Remodelling a nanobody against a bacterial sulfur-carrier protein

The target was thiamine biosynthesis protein ThiS, from Bacteria.

Target sequence: MAQETSGELKLTVNGEMRRIAAGATIADLVESLGLNPQKVAVEHNAEIAPRSTLADVALADGDVLEIVHFVGGG

Starting nanobody, numbered sequentially along its chain: QVQLQESGGGLVQAGGSLRLSCAGSGRSLSDFFVAWFRQAPGKEREFVSSISAFENRPVYRDSVKGRFTIARDNAANAVYLQMNSLKPEDTAVYYCAAYNLRDGSNYWGQGTQVTVSS

A model of the two together, with the target as the first chain:
């Protein structure tokens, strides 16, 4: 079994593993990827995360995120 | 590449204060999500506090809320953890970690010992 660090998160983001500490939000992730939070669609654990909530949703261990940027009206 | 160096640990009596520093070299920490973890002997390493890369938004484990304050100083390329009202249960090695969410790279410092005596 891998050694656990309490409060370190493992995420899957567009199929890639990422590590982060507790406290990061979906908005933090989107911006850190170089994407505009107003021009993305986010699926968080198979559910659409409304853009208005991205800054309020903390990431959790095991979260799976699919992030797609828009190329037009949404 | 970033190298992290913690400093500011030491021996302090209960009720005292210490300020830990996590200094970065090689790259700016401004693009990193930075966190403090701690590990007491025989226990797993645990989250203490974090500060976001973008909004400098702090988060604290419940047991340190109101006693610890995390802050970023981009001019010094450092993150600080001000620890007030220290208790013996805060005794641990404190580690700084920096996370670059864009490329997935992660860096850890060597740790600094904090010992709180009753």

Both structures and outcomes were computed, not measured: the effect of each sequence change was inferred from how favorably a structure prediction model rated the interface.

1. The first design carried p.Tyr99Lys + p.Leu101Tyr + p.Arg102Lys + p.Gly104Leu, all in CDR3. In the starting nanobody, Tyr99 hydrogen-bonded to the target's Glu8 and lay against Arg19, Ile20 and Ala21. Leu101 sat on Ile20, Leu29 and Ser32, its backbone bonded to Arg18. Arg102 bonded to the backbone of Leu33, and Gly104 was only lightly in touch with Arg18. With these four mutations, the overall complex was predicted to be far more loosely bound, so the starting nanobody remained the working design. The model gave no reliable placement for the new side chains. One possible factor was the loss of Tyr99's aromatic ring, but the four changes could not be separated.

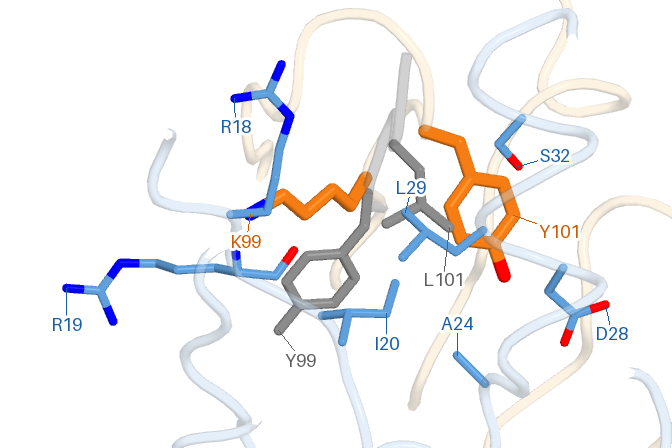
Close-up of p.Tyr99Lys and p.Leu101Tyr laid onto the earlier pose, with old side chains gray, new ones orange and target residues, including Arg19, Ile20 and Leu29, blue. The close-ups each come from a single predicted structure, whose polar contacts are dashed; the text goes by what most predictions agree on, which may be fewer bonds.

2. Next came p.Glu55Arg + p.Arg102Ala. Glu55, in CDR2, had no lasting contact with the target, while Arg102 still bonded to the backbone of Leu33. Taken on its own, this double variant was predicted to bind the target more tightly than the working design, and both mutations were carried forward. Arg55 now formed a salt bridge with the target's Glu31, whereas Ala102 only grazed Arg18, Ser32 and Leu33. Opposite charges meeting at Glu31 probably helped, although the pair was never split.

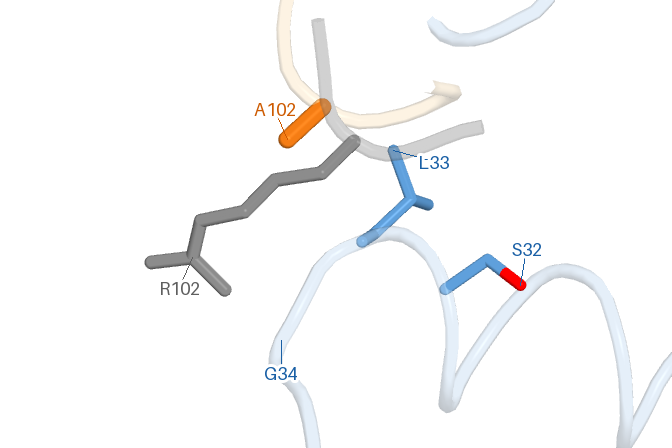
Close-up of p.Arg102Ala, with the target's Ser32, Leu33 and Gly34.

3. The third design changed one CDR2 residue, p.Arg57Asp. Arg57 had made a salt bridge with the target's Asp28 and a hydrogen bond to the backbone of Gly23. Once Asp57 was introduced, the binder was expected to become neither tighter nor weaker, and the working design kept Arg57. Asp57 itself held nothing on the target. Elsewhere, the binder's Phe33 gained contact with Gly23, Phe47 with Ala22, and Ser50 bonded to the backbone of Ala22. Those gains may have offset the lost salt bridge.

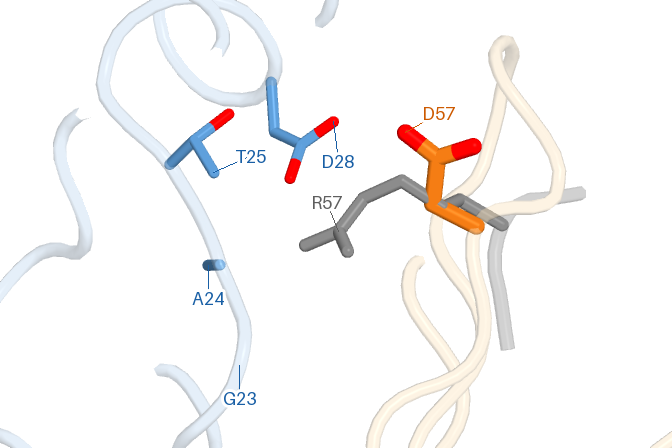
Close-up of p.Arg57Asp, with the target's Gly23, Ala24, Thr25 and Asp28.

4. The same position was then changed to isoleucine, p.Arg57Ile, again giving up the salt bridge with Asp28 and the bond to Gly23's backbone. With this mutation, the overall complex was predicted to be far more loosely bound, and Arg57 stayed. Ile57 could not be placed with confidence. Losing the positive charge cannot be the whole story, since Asp57 had lost it too. A greasy side chain may suit this polar spot less well than a charged one, but the contacts do not settle it.

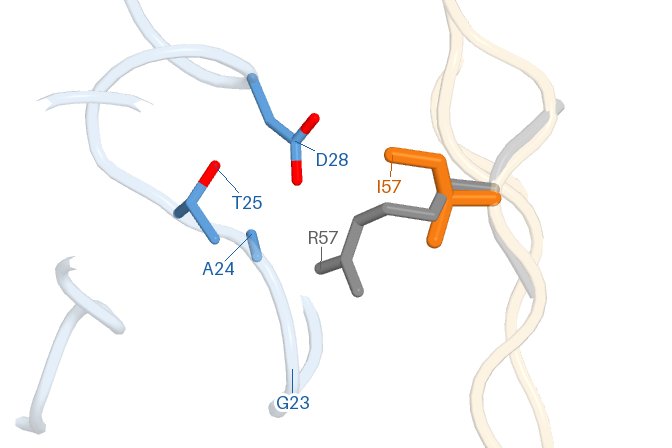
Close-up of p.Arg57Ile laid onto the earlier pose, with the target's Gly23, Ala24, Thr25 and Asp28.

5. The fifth design combined p.Phe33Tyr + p.Phe54Lys + p.Ala102Arg + p.Asn106Asp. Phe33, in CDR1, rested on the target's Ile20, Ala21 and Ala24. Phe54 brushed Glu31 and Ser32, Ala102 made only slight contact, and Asn106 lay against Arg19. Taken together, the four changes were predicted to make a variant that bound far less tightly than the working design, which was therefore retained. None of the new side chains had a dependable position. With changes spread over three loops, the contacts did not show which one mattered.

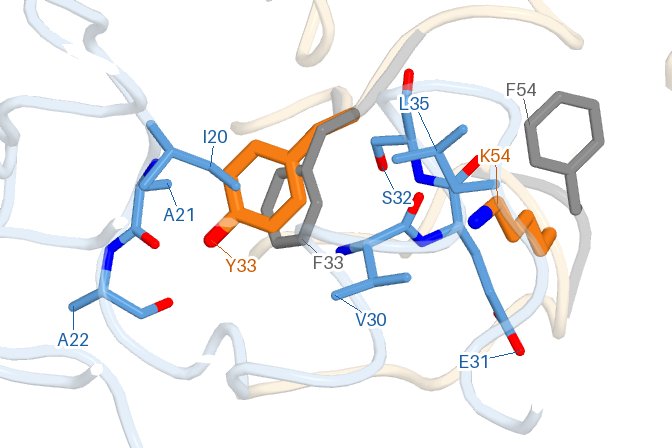
Close-up of p.Phe33Tyr and p.Phe54Lys laid onto the earlier pose, with target residues including Ile20, Ala21, Glu31 and Ser32.

6. Then came p.Phe33Gly + p.Tyr99Leu. Phe33 covered the target's Ile20, Ala21 and Ala24, while Tyr99 bonded to Glu8 and packed on Arg19 and Ile20. Once both mutations were introduced, the binder was expected to become a far weaker one, and neither was kept. The model offered no firm pose for either residue. Glycine has no side chain to cover a nonpolar patch, and leucine cannot replace tyrosine's hydroxyl. Either loss could have contributed.

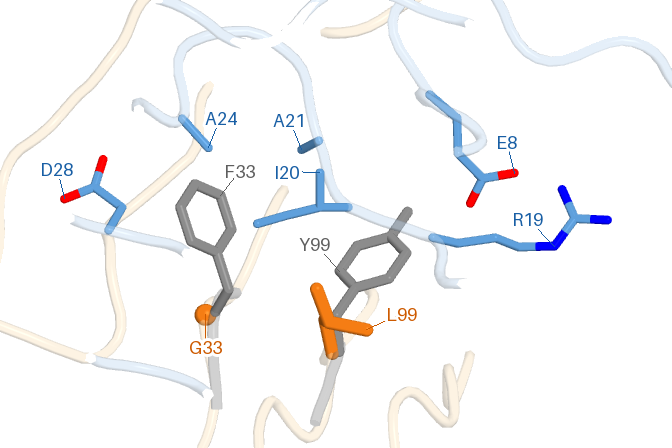
Close-up of p.Phe33Gly and p.Tyr99Leu laid onto the earlier pose, with target residues including Glu8, Arg19, Ile20 and Ala24.

7. Position 33 was next changed alone, p.Phe33Met, starting again from a phenylalanine in contact with the target's Ile20, Ala21 and Ala24. With this mutation, the overall complex was predicted to be more tightly bound, and Met33 entered the working design. Met33 kept Ile20 and Ala21 but let go of Ala24, while the binder's Arg57 gained packing against Asp28. Methionine is nonpolar and flexible, so it may have fitted this patch while leaving its neighbors more room.

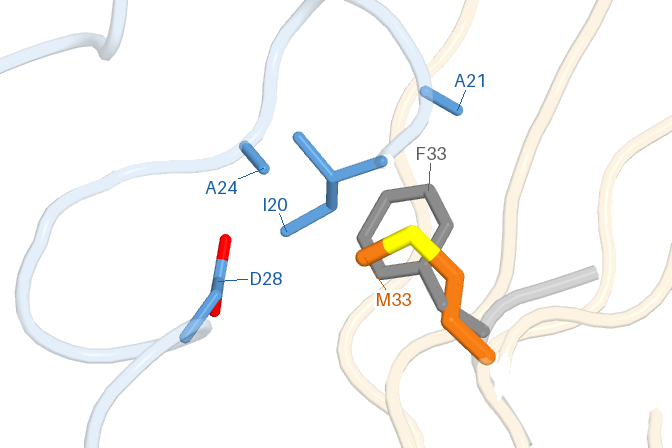
Close-up of p.Phe33Met, with the target's Ile20, Ala21, Ala24 and Asp28.

8. The eighth design brought p.Phe54Ile + p.Arg55Glu + p.Asn100Asp + p.Ala102Arg. Phe54 lay on the target's Glu31 and Ser32, and Arg55 held its salt bridge with Glu31. Asn100 touched nothing steadily, and Ala102 used its backbone to bond with Arg18. Taken as a set, the changes were predicted to bind the target far less tightly than the working design, which did not change. The new residues had no trustworthy placement. Putting Glu55 near Glu31 would replace attraction with repulsion, a plausible contributor among four.

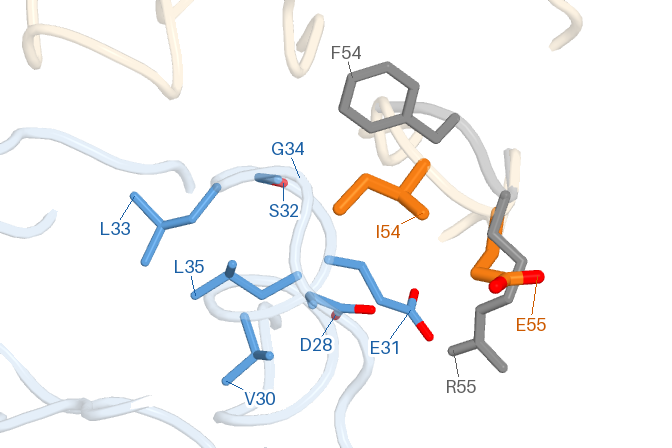
Close-up of p.Phe54Ile and p.Arg55Glu laid onto the earlier pose, with target residues including Asp28, Glu31, Ser32 and Leu33.

9. Here the mutations were p.Arg57Ser + p.Tyr99Trp + p.Ala102Val + p.Gly104Asp. Arg57 paired with the target's Asp28 and bonded to Gly23's backbone. Tyr99 bonded to Glu8, Ala102 reached Arg18 through its backbone, and Gly104 just met Arg18. Once all four were introduced, the binder was expected to become much weaker, and the working design held. No new side chain was positioned convincingly. Tryptophan keeps an aromatic ring but is bulkier than tyrosine and lacks its hydroxyl, which may have mattered at Glu8.

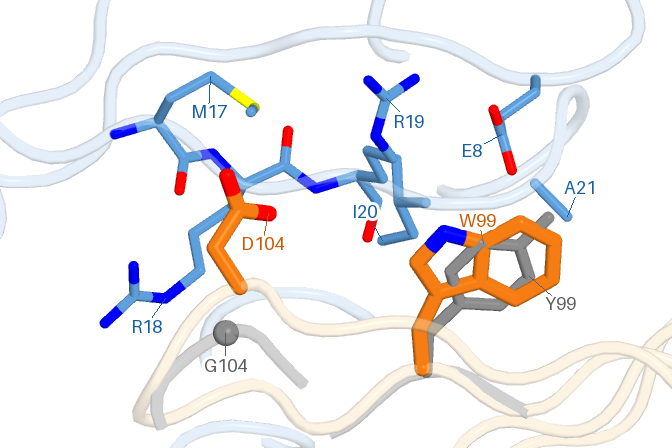
Close-up of p.Tyr99Trp and p.Gly104Asp laid onto the earlier pose, with target residues including Glu8, Arg18, Arg19 and Ile20.

10. The tenth design contained p.Ala53Leu + p.Phe54Tyr + p.Tyr99Gly + p.Leu101Glu. Ala53 touched the target's Ser32, and Phe54 touched Glu31 and Ser32. Tyr99 bonded to Glu8, and Leu101 sat among Arg18, Ile20, Leu29 and Ser32. With these mutations, the overall complex was predicted to be far more loosely bound, and all four were dropped. The model could not settle the altered residues. Glu101 would place a charge where leucine had met nonpolar Ile20 and Leu29, a likely penalty, though Tyr99 had been removed as well.

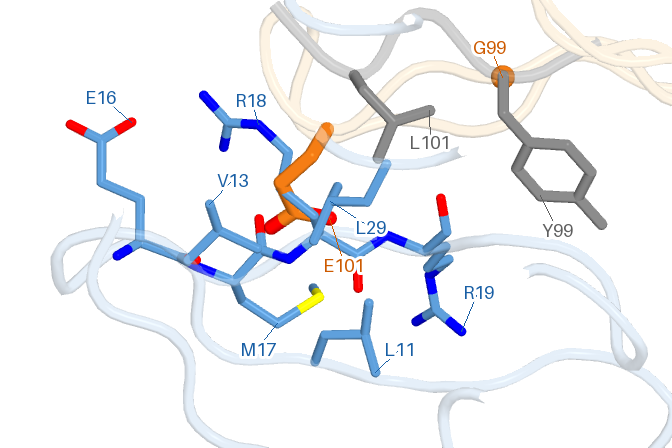
Close-up of p.Tyr99Gly and p.Leu101Glu laid onto the earlier pose, with target residues including Arg18, Arg19 and Leu29.

11. Position 57 returned in p.Arg57His + p.Asn106Asp. Arg57 had its salt bridge with the target's Asp28 and its bond to Gly23's backbone, and Asn106 lay against Arg19. Taken as a pair, these mutations were predicted to bind far less tightly than the working design, so Arg57 and Asn106 remained. Neither replacement had a clear pose. Histidine is shorter than arginine and often uncharged, which could weaken the pairing with Asp28, but Asp57 had earlier been tolerated. The cause stayed open.

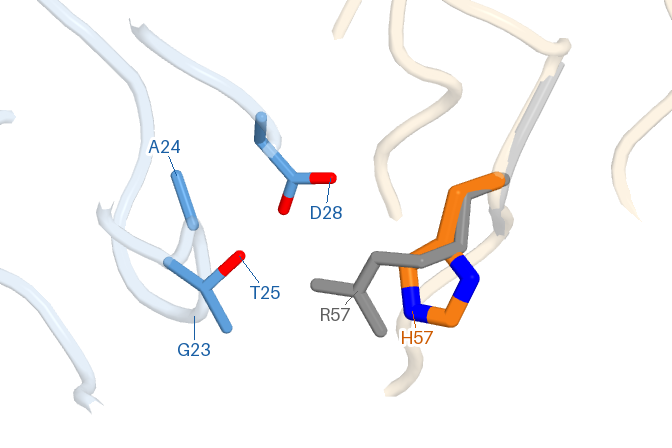
Close-up of p.Arg57His laid onto the earlier pose, with the target's Gly23, Ala24, Thr25 and Asp28.

12. The next pair was p.Ser50Arg + p.Tyr99Phe. Ser50, in CDR2, made slight contact with the target's Ala21 and Ala22. Tyr99 bonded to Glu8 and packed on Arg19 and Ile20. Once the pair was introduced, the binder was expected to become far weaker, and the working design was unaltered. Both new residues lacked a credible placement. Phe99 keeps the ring but loses the hydroxyl, while Arg50 adds bulk beside two small alanines. Either could have hurt.

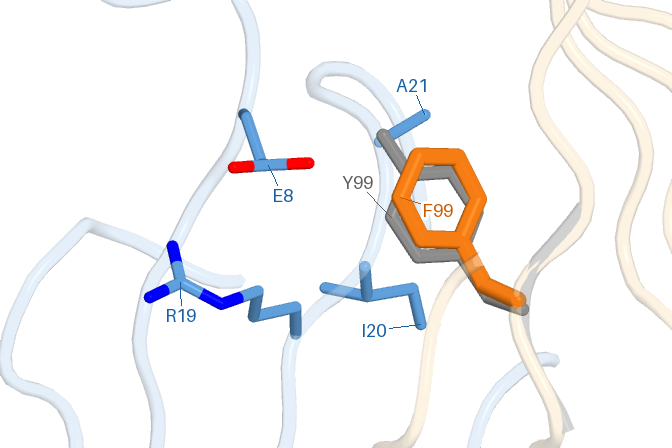
Close-up of p.Tyr99Phe laid onto the earlier pose, with the target's Glu8, Arg19, Ile20 and Ala21.

13. This design joined p.Ala53Val + p.Phe54Trp + p.Val59Pro + p.Gly104Asp. Ala53 met the target's Ser32, Phe54 met Glu31 and Ser32, Val59 packed on Gly23, and Gly104 skimmed Arg18. With the four mutations, the overall complex was predicted to be far more loosely bound, and none was adopted. Their positions could not be trusted. Proline restricts the backbone, so Pro59 may have disturbed CDR2, but nothing isolated its effect.

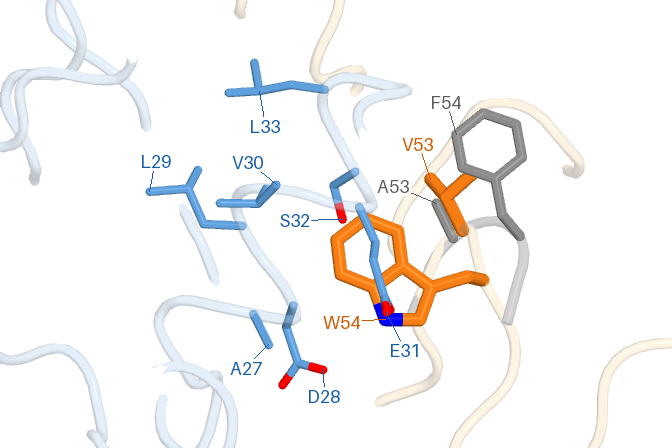
Close-up of p.Ala53Val and p.Phe54Trp laid onto the earlier pose, with target residues including Asp28, Leu29, Glu31 and Ser32.

14. The fourteenth design carried p.Met33Tyr + p.Ala53Leu + p.Phe54Lys + p.Ala102Met. Met33 covered the target's Ile20 and Ala21, Ala53 touched Ser32, Phe54 touched Glu31 and Ser32, and Ala102 bonded to Arg18 through its backbone. Taken together, these changes were predicted to bind more tightly than the working design, and all four were carried forward. Tyr33 now contacted Ile20, Ala24 and Asp28, and Leu53 reached both Glu31 and Ser32. Lys54 lay against Glu31, and Met102 added Leu33 while keeping the backbone bond. Lysine's positive charge probably suited Glu31, but the credit belongs to the group.

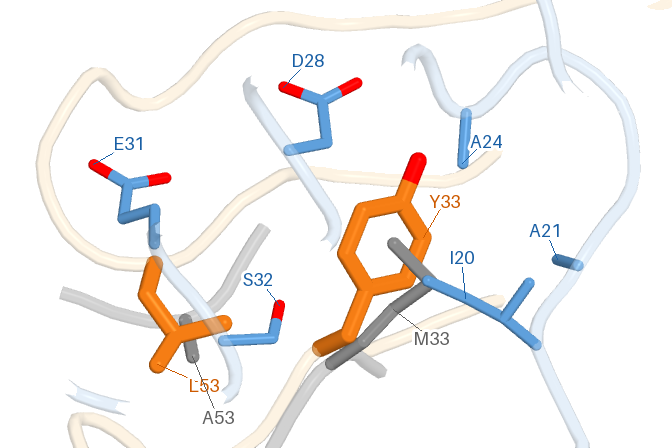
Close-up of p.Met33Tyr and p.Ala53Leu, with target residues including Ile20, Ala24, Asp28, Glu31 and Ser32.

15. One mutation followed, p.Tyr33Trp, at the residue touching the target's Ile20, Ala24 and Asp28. Once Trp33 was introduced, the binder was expected to become far weaker, and Tyr33 stayed. Trp33 was modelled against the same three residues. The differences lay nearby: Leu53 lost Glu31, and the backbones of Lys54 and Arg55 lost their hydrogen bonds to it, although Arg55 regained some packing there. The larger ring may have disturbed CDR2.

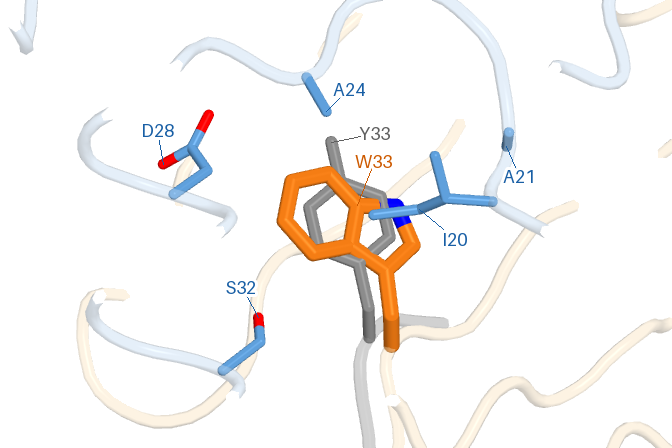
Close-up of p.Tyr33Trp, with the target's Ile20, Ala21, Ala24, Asp28 and Ser32.

16. The next set was p.Leu53Arg + p.Arg57Ser + p.Leu101Glu + p.Gly104Asp. Leu53 packed on the target's Glu31 and Ser32, Arg57 paired with Asp28, Leu101 lay on Ile20 and Leu29, and Gly104 hardly met Arg18. With these mutations, the overall complex was predicted to be far more loosely bound, and the working design was retained. The substituted residues had no secure pose. Once more, Glu101 would put a charge against nonpolar neighbors, a reasonable suspect but not an isolated one.

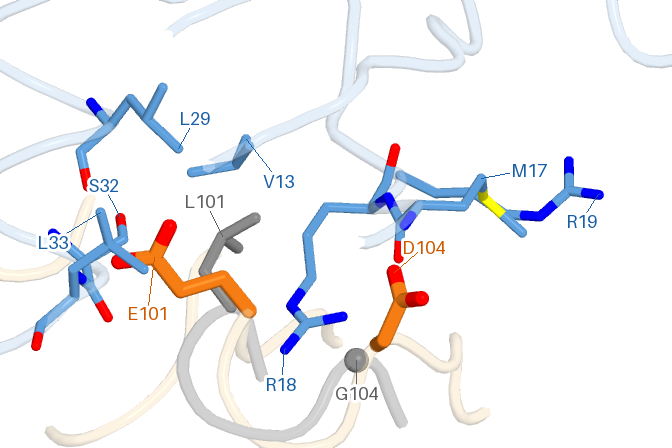
Close-up of p.Leu101Glu and p.Gly104Asp laid onto the earlier pose, with target residues including Arg18, Arg19, Leu29 and Ser32.

17. The seventeenth design changed a single CDR2 residue, p.Ser52Arg. Ser52 came only marginally close to the target's Asp28 and Glu31. Taken alone, the Arg52 variant was predicted to bind the target far less tightly than the working design, so Ser52 was kept. Arg52 had no confident position. Opposite charge should have favored arginine beside two acids, so its bulk is the likelier problem.

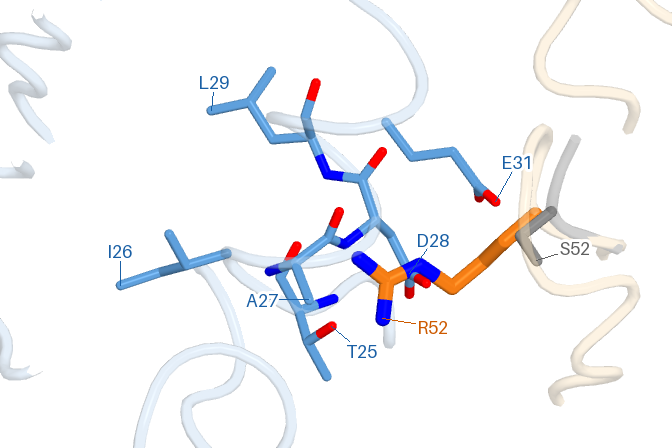
Close-up of p.Ser52Arg laid onto the earlier pose, with target residues including Ala27, Asp28, Leu29 and Glu31.

The best design overall was therefore the fourteenth, predicted to bind far more tightly than the starting nanobody.

Final sequence: QVQLQESGGGLVQAGGSLRLSCAGSGRSLSDFYVAWFRQAPGKEREFVSSISLKRNRPVYRDSVKGRFTIARDNAANAVYLQMNSLKPEDTAVYYCAAYNLMDGSNYWGQGTQVTVSS

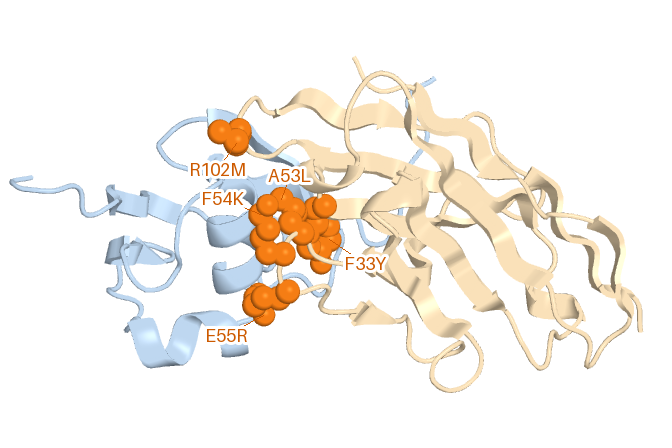
The whole final complex, with the target pale blue, the binder pale orange and the side chains that differ from the start shown as orange spheres.

What, then, did this target want from a binder? The predictions favored keeping Tyr99 for Glu8, Arg19 and Ile20, and Leu101 for the nonpolar surface of Ile20 and Leu29. Every replacement at either position accompanied a much weaker prediction, though always alongside other mutations. Position 33 wanted a side chain that covers Ile20 without crowding: methionine improved on phenylalanine by itself, tyrosine came in with a favorable group, and tryptophan alone was strongly disfavored.

Around the acidic Asp28 and Glu31, the final design used Arg55, Arg57 and Lys54, with Leu53 beside them. Positive charge made sense there, but it was no universal rule: Asp57 was about as good as Arg57, Ile57 was far worse, and Arg52 failed alone. Small serine is the safer choice at position 52. At position 102, alanine and then methionine arrived in favorable combinations.

The predictions advise against glutamate at 101 and, more tentatively, against aspartate at 104 or 106, which appeared only in failing combinations. The framework contacts of Phe37, Arg45 and Phe47 with the target's first strand and nearby loops were never tested by mutation, so they are best left in place.